# Designing a minibinder against a staphylococcal DUF1381 protein

The target is a DUF1381 domain-containing protein from Staphylococcus.

Target sequence: MLERKEQSFYLVEVDKETGKEYPMQKVYNGSAFSRTTSTFNAYKFDTSEKAKSACQLQNNMNEMFGETSIVYYAEENITRTLFNETGENIDNDTTESTSTQ

Starting binder sequence: MTPVEMVRELFGKLAEQGLGLFKENIDPEIAANLASLQGKSPEEMFDRSRAFLQRQIRERGLRPSPSMVNLHASVLVRLAMHAERERLARAAQ

A model of the two together, with the target as the first chain:
Amino acid sequence: MLERKEQSFYLVEVDKETGKEYPMQKVYNGSAFSRTTSTFNAYKFDTSEKAKSACQLQNNMNEMFGETSIVYYAEENITRTLFNETGENIDNDTTESTSTQ
Amino acid sequence: MTPVEMVRELFGKLAEQGLGLFKENIDPEIAANLASLQGKSPEEMFDRSRAFLQRQIRERGLRPSPSMVNLHASVLVRLAMHAERERLARAAQ
Repeated sequence: MLERKEQSFYLVEVDKETGKEYPMQKVYNGSAFSRTTSTFNAYKFDTSEKAKSACQLQNNMNEMFGETSIVYYAEENITRTLFNETGENIDNDTTESTSTQ
Repeated sequence: MTPVEMVRELFGKLAEQGLGLFKENIDPEIAANLASLQGKSPEEMFDRSRAFLQRQIRERGLRPSPSMVNLHASVLVRLAMHAERERLARAAQ
């Protein structure tokens, strides 16, 4: 089933020297995060609290090991709308689906 | 700062976030685990570190959250990988 609305959270590491923003994927059986180039590949958390905790830990480790990158967590909200071939939104109330029993 | 001291500091940061696992000093056990990770792949480091933490938790009658265990294991792995990188850099001198 195609979800019309989705919410997820993920980490983004920003390279302080270049300003580039990298979503973070899990590597090594989930033991670490590394940069990726697509939000599709980013590890998704199901709550902001989980993402925040992971974010804080990554920054604590970066600081301890002298890394210059800063990690943020992002909230992503996706809304999907389907249109028919004539451009009509199939979720519109103007054409009611057959009432089922 | 020694590797064990680094782990203790990072575990302390997790405790400040409400995610602490251990109230007592387990530094000798941590030191033994870190030594066992030398030369292992990051995947093996993670598996060994989780098994180590689960054993310490069980011996103390604690009730682990899987996510808390994984966060603590990631600290051990990150430190072990950092230590390996430092060792290789010194050997290249």

All structures and binding outcomes here are computed predictions, and none has been measured in an experiment.

## Round 1: M6W+V75K

The binder's M6, in helix 1, rests against target M64, and its V75, in helix 4, against target L57. In which direction does M6W+V75K push predicted binding?

Steeply downward. The variant has no reliable pose, so the starting design remains the template for further mutations. Tryptophan may be too bulky, or lysine may bury a charge against a hydrophobic surface, but their effects cannot be separated.

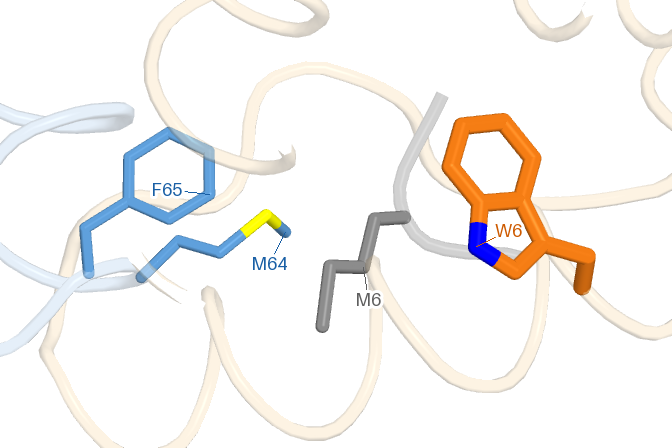
M6W laid onto the template's pose near target M64 and F65, with the old side chain gray, the new one orange and target residues blue. Throughout, dashed lines are the polar contacts of just the one model drawn; the text counts only contacts that most of the models share.

## Round 2: R85Y

The binder's R85, in helix 4, makes no lasting target contact. Could R85Y give a tighter hold?

No, the predicted hold is looser, and the template stays. The binder no longer settles into a clear position. Direct contacts do not explain this, though arginine's positive charge may favor the nearby target E67.

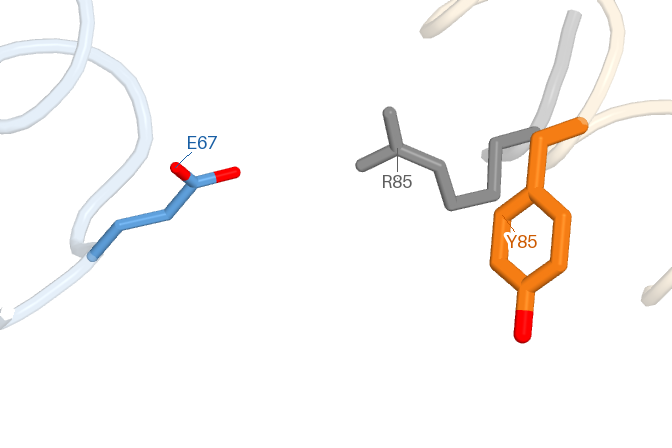
R85Y beside target E67.

## Round 3: L14W

L14, in binder helix 1, lies against target L57. What does L14W do to binding?

It severely impairs predicted binding and is dropped. No dependable pose emerges, which suggests that the large indole ring does not fit where the two leucines meet.

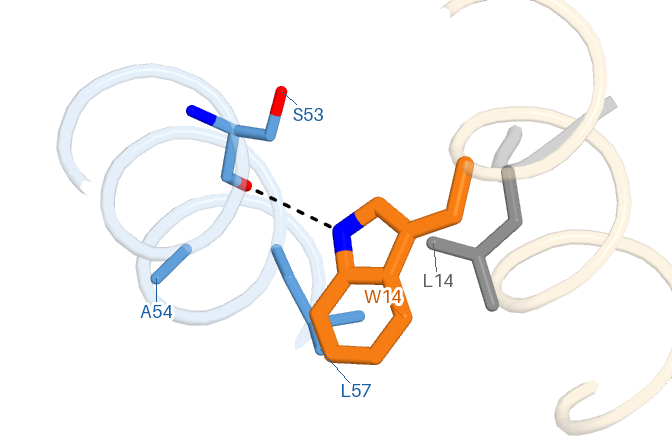
L14W with target S53, A54 and L57.

## Round 4: S67H

S67, in binder helix 4, has no consistent partner on the target. Which way does S67H push predicted binding?

Sharply upward, and S67H enters the template. H67 rests against target K50 and hydrogen-bonds to target S53, while binder L71 gains contact with target A54. Histidine probably spans a gap that serine cannot, offering both a packing surface and a polar nitrogen.

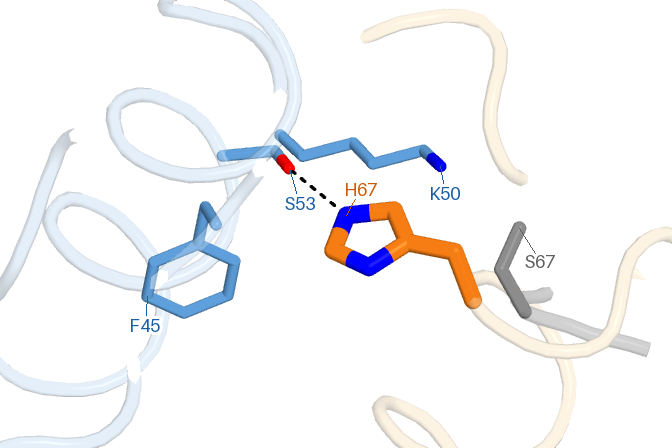
S67H with target F45, K50 and S53.

## Round 5: H67E

The binder's H67 now touches target K50 and hydrogen-bonds to target S53. Could H67E tighten the hold?

No, the computed hold loosens, so histidine stays. E67 on the binder still touches target K50 but lacks the hydrogen bond. A negative charge near that lysine apparently cannot replace the ring and its bond.

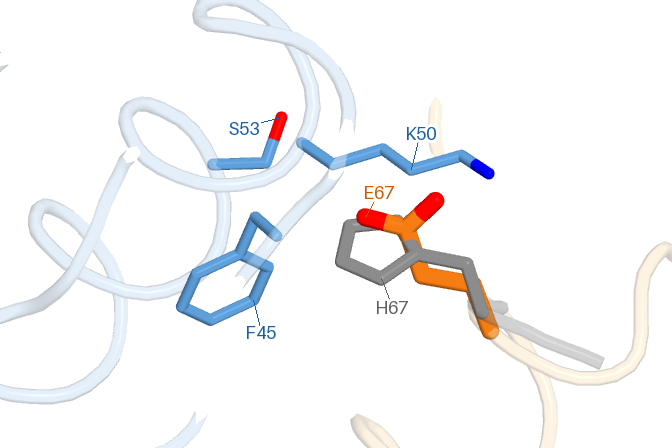
H67E with target F45, K50 and S53.

## Round 6: E43V

E43, in binder helix 3, only grazes the target's loop residues Y28 and N29. What does E43V do to binding?

It leaves predicted binding about the same, and the template keeps E43. Valine sits more fully against both residues, but that extra contact seems to be worth little.

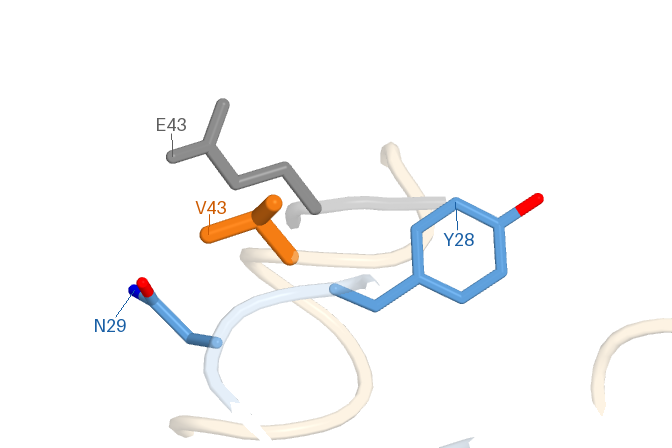
E43V beside target Y28 and N29.

## Round 7: L71F

L71, in binder helix 4, nestles against A54 and L57 on a target helix. In which direction does L71F move predicted binding?

Downward, so leucine stays. F71 adds contact with target S53, whose backbone also gains a hydrogen bond from binder Q17. However, binder H67 loses its contacts with target K50 and S53. The larger ring probably displaces a more valuable neighbor.

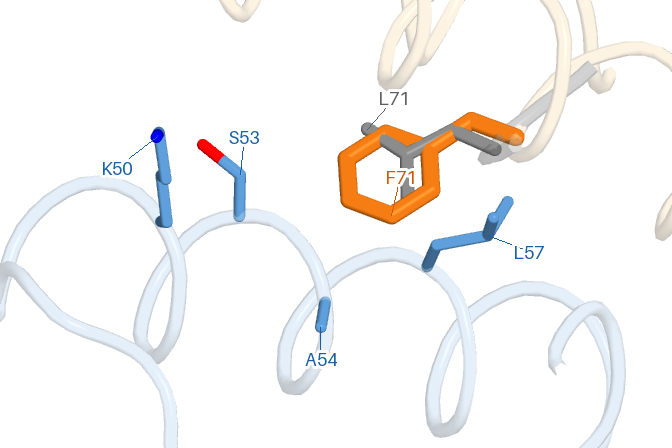
L71F among target K50, S53, A54 and L57.

## Round 8: H82Y

H82, in binder helix 4, leans on target F65. Could H82Y strengthen the hold?

No, the predicted hold stays similar, and the template is unchanged. Tyrosine meets the same phenylalanine, suggesting that either ring covers it adequately.

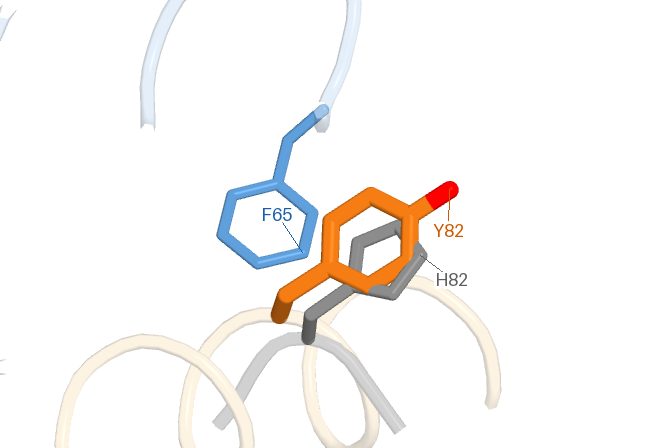
H82Y beside target F65.

## Round 9: Q56L

The binder's own Q56, in helix 3, makes no regular contact with the target. What does Q56L do to binding?

It enhances predicted binding and joins the template. Leucine also stays clear of the target, yet binder M6, F46 and V77 gain contacts with target F65, G30 and S31, respectively. The effect is presumably indirect, perhaps through a change in how the binder's helices sit together.

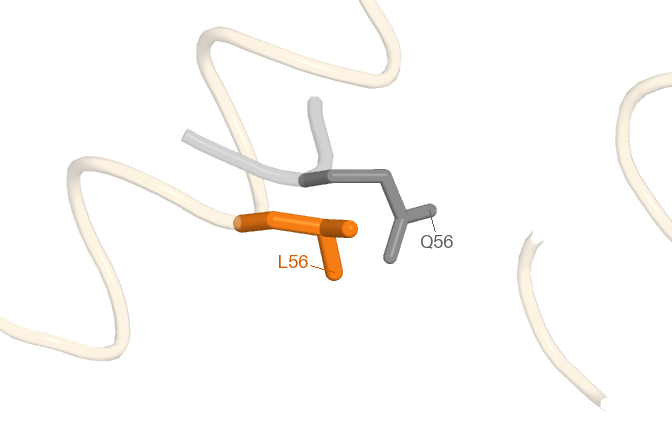
Q56L on the binder, with no target residue close enough to draw.

## Round 10: N70D

N70, in binder helix 4, lacks a stable target contact. Where does N70D push predicted binding?

Nowhere much, so the template keeps N70. Aspartate forms a salt bridge with target K26, but the cost of drawing both charges away from water may offset their attraction.

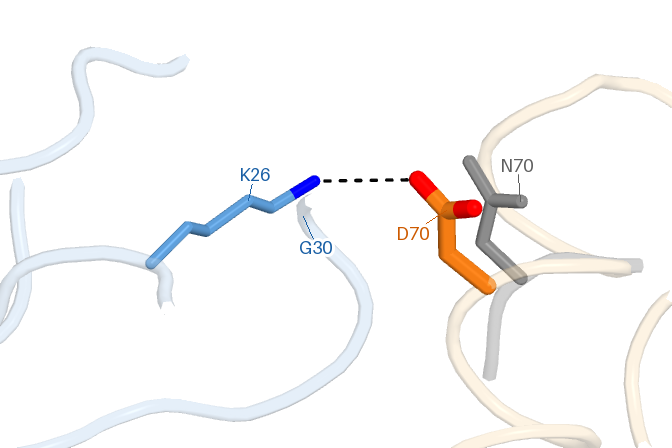
N70D with target K26 and G30.

## Round 11: S74K

S74, in binder helix 4, just brushes target S31 and L57. Could S74K give a firmer hold?

No, the predicted hold is far looser, and the mutation is discarded. The variant cannot be placed with confidence. Lysine may bring a charge into a partly buried space, close to the like charge of target K26.

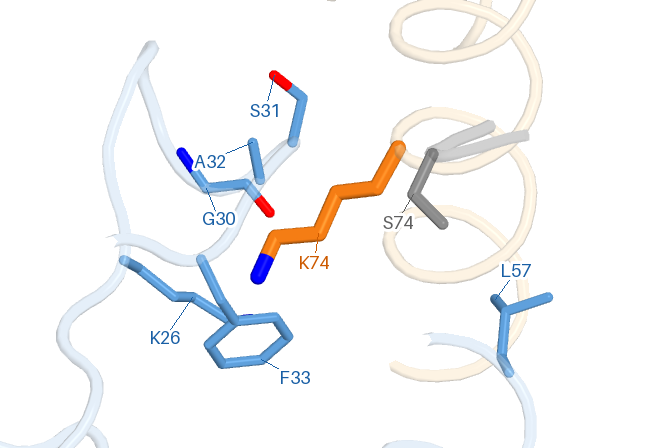
S74K laid onto the template's pose near target K26, S31, F33 and L57.

## Round 12: E43R

In the current template, binder E43 lies against target Y28 and N29. What does E43R do to binding?

It impairs predicted binding, so E43 stays. Arginine only skims those residues. Binder F46 gains target Y28 but loses target G30, and binder V77 loses target S31. The long, positive side chain may unsettle the fit along this loop.

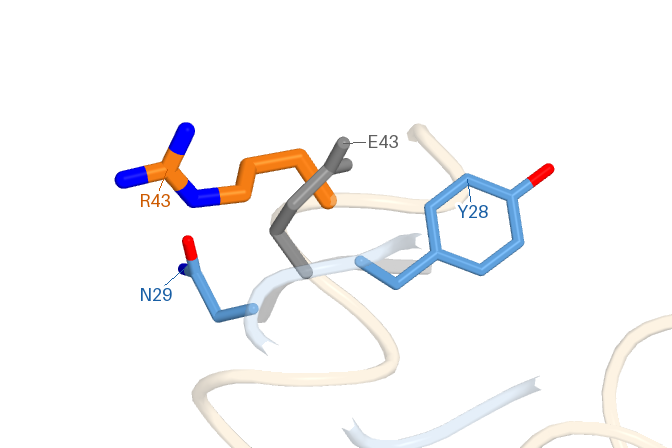
E43R beside target Y28 and N29.

## Round 13: S74M

The binder's S74 still makes only glancing contact with target S31 and L57. In which direction does S74M push predicted binding?

Upward, and S74M is carried forward. Methionine lies against the target's strand residues S31 and F33. Binder L71 gains target S53, although binder R78 loses a salt bridge to target E67. The contrast with lysine suggests that this space accepts a long side chain if it is nonpolar.

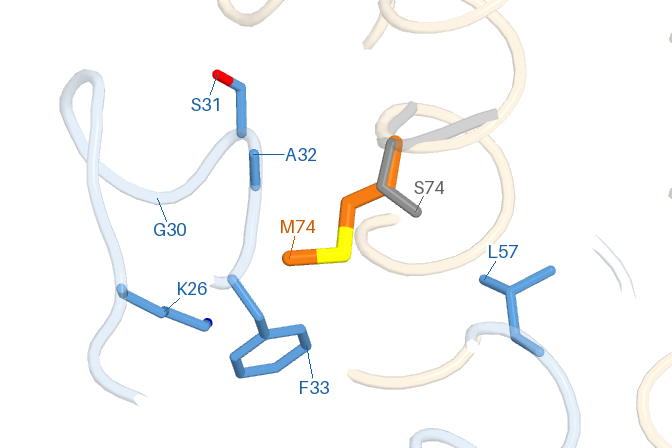
S74M near target K26, S31, F33 and L57.

## Round 14: L14V

The binder's L14 sits against target L57. Could L14V give a tighter hold?

No, the modelled hold is much looser, and leucine stays. Valine still reaches target L57, but binder Q17 loses its hydrogen bond and packing with target Q56, and binder F46 loses target N29. Taken with L14W, this suggests that leucine's size and shape set the spacing between helix 1 and the target.

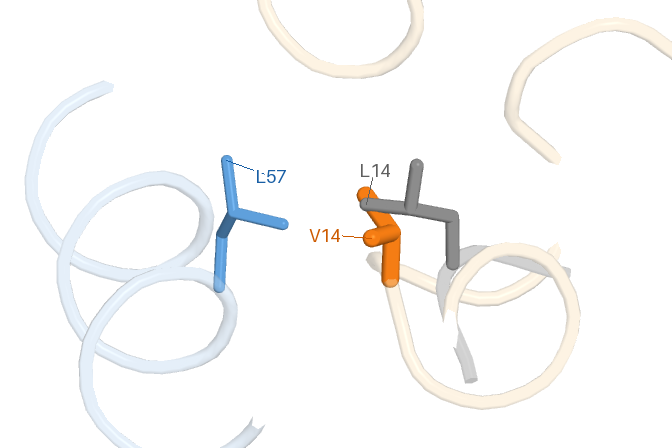
L14V beside target L57.

## Round 15: F46N

F46, in binder helix 3, covers target N29, G30 and S31. What does F46N do to binding?

It greatly impairs predicted binding and is set aside. No convincing pose remains. Asparagine may give up the ring's packing without supplying a substitute, and it is also a poor helix former.

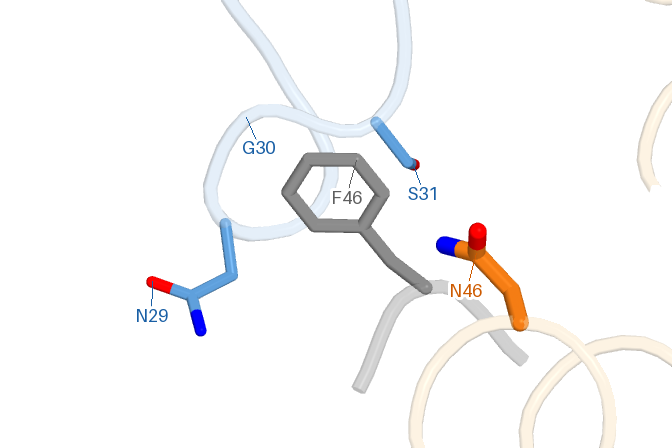
F46N laid onto the template's pose near target N29, G30 and S31.

## Round 16: F46H+H82Y

Binder F46 lies across target N29, G30 and S31, while binder H82 meets target F65. Which way does F46H+H82Y push predicted binding?

It stays roughly put, and neither mutation is kept. H46 touches target N29 and S31 and hydrogen-bonds to the N29 backbone, while Y82 retains target F65. Binder M81 gains target Y28, and binder L71 loses target S53. Since H82Y alone is neutral in an earlier template, histidine seems a fair substitute at position 46.

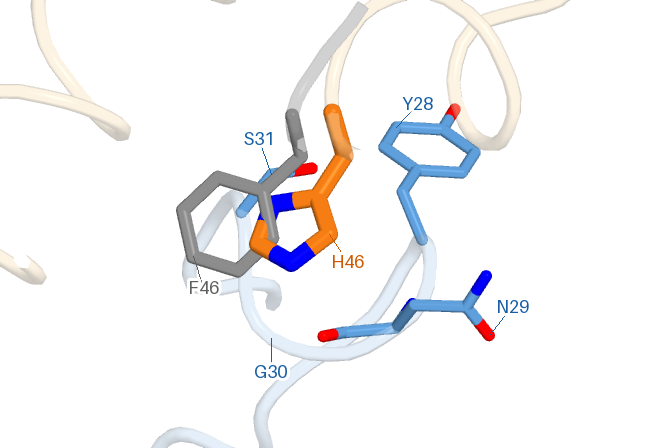
F46H with target Y28, N29, G30 and S31.

## Round 17: R78S

R78, in binder helix 4, stretches along target M61 and F65. Could R78S tighten the hold?

No, a looser hold is predicted, so arginine stays. Serine still touches both residues, and binder M81 gains target Y28. However, binder H67 loses a hydrogen bond to the backbone of target K50, and binder L71 loses target S53. Arginine's long stem probably covers the hydrophobic patch better and helps seat the whole helix.

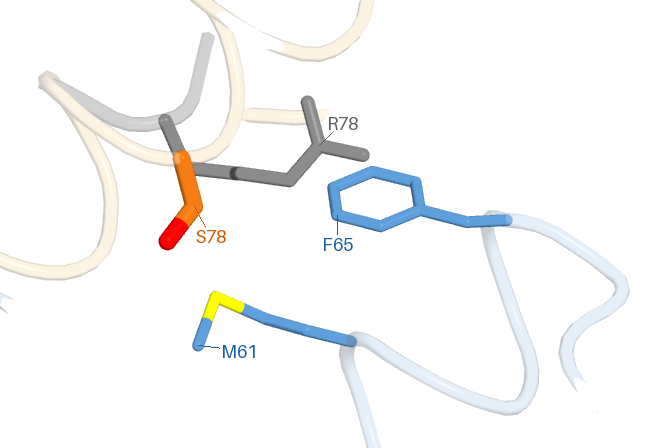
R78S beside target M61 and F65.

## Round 18: F46A+N70D

Binder F46 contacts target N29, G30 and S31, whereas binder N70 has no steady partner. What does F46A+N70D do to binding?

It enhances predicted binding, and both mutations enter the template. A46 touches target Y28, while D70 forms a salt bridge with target K26 and meets target G30. Binder R50 now rests on target N29 and hydrogen-bonds to its backbone and to target S31. Binder E43 loses target N29, and binder L71 loses target S53.

Alanine may make room for R50 while supporting the helix better than asparagine does. N70D alone is neutral in an earlier template, but F46A is never tried alone, so the credit belongs to the pair.

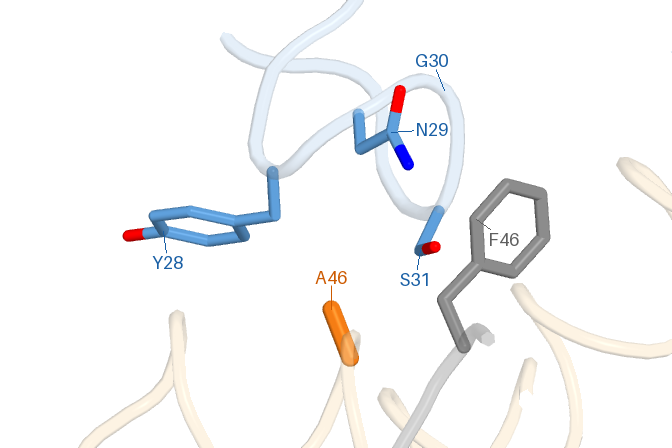
F46A with target Y28, N29, G30 and S31.

## Round 19: H82L

The binder's H82 still rests on target F65. In which direction does H82L push predicted binding?

Neither way to any real extent, so histidine stays. Leucine keeps the same contact, suggesting that this position does not need an aromatic ring.

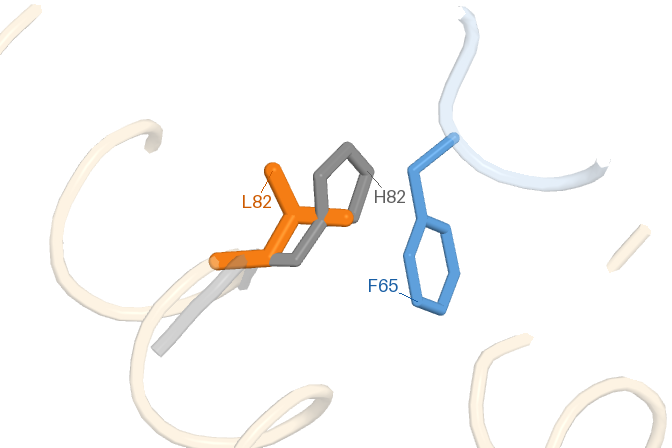
H82L beside target F65.

## What this target wants from a binder

The best design carries F46A+Q56L+S67H+N70D+S74M. It is predicted to bind far better than the start, with a confidently modelled interface.

Final binder sequence: MTPVEMVRELFGKLAEQGLGLFKENIDPEIAANLASLQGKSPEEMADRSRAFLQRLIRERGLRPSPHMVDLHAMVLVRLAMHAERERLARAAQ

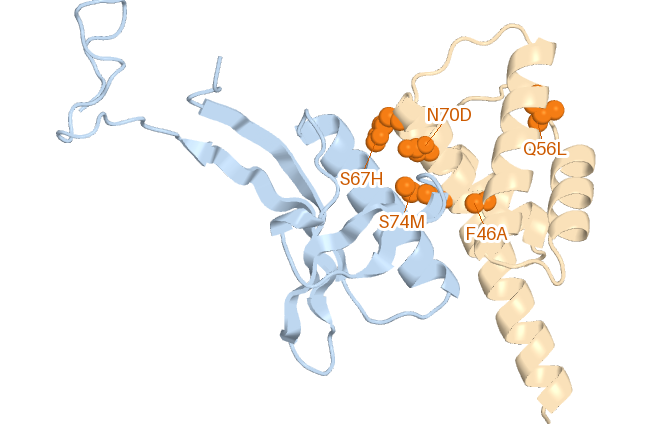
The final complex, with the target pale blue, the binder pale orange and the side chains that differ from the start as orange spheres.

The predictions favor close nonpolar packing over the target's helical patch of L57, M61, M64 and F65, supplied by binder M6, L10, L14, L71, V75, L79 and the stem of R78. Leucine is the best of the residues tried at binder positions 14 and 71, and a long, uncharged methionine at 74 extends the packing to target F33.

Around this core, they favor polar side chains with specific partners. Binder H67 engages target K50 and S53, Q17 bonds to target Q56, R78 to target N62, and R85 pairs with target E67. Along the target stretch from K26 to S31, the favored arrangement combines a small alanine at binder position 46 with aspartate at 70, while R50 supplies hydrogen bonds. Leucine at binder position 56 appears to help from outside the interface, and position 82 accepts histidine, tyrosine or leucine.

On the binder, the predictions disfavor tryptophan or valine at 14, arginine at 43, asparagine at 46, glutamate at 67, phenylalanine at 71, lysine at 74, serine at 78, tyrosine at 85 and the M6W+V75K pair. A new contact does not by itself improve predicted binding, so each mutation is best judged together with what its neighbors gain or lose.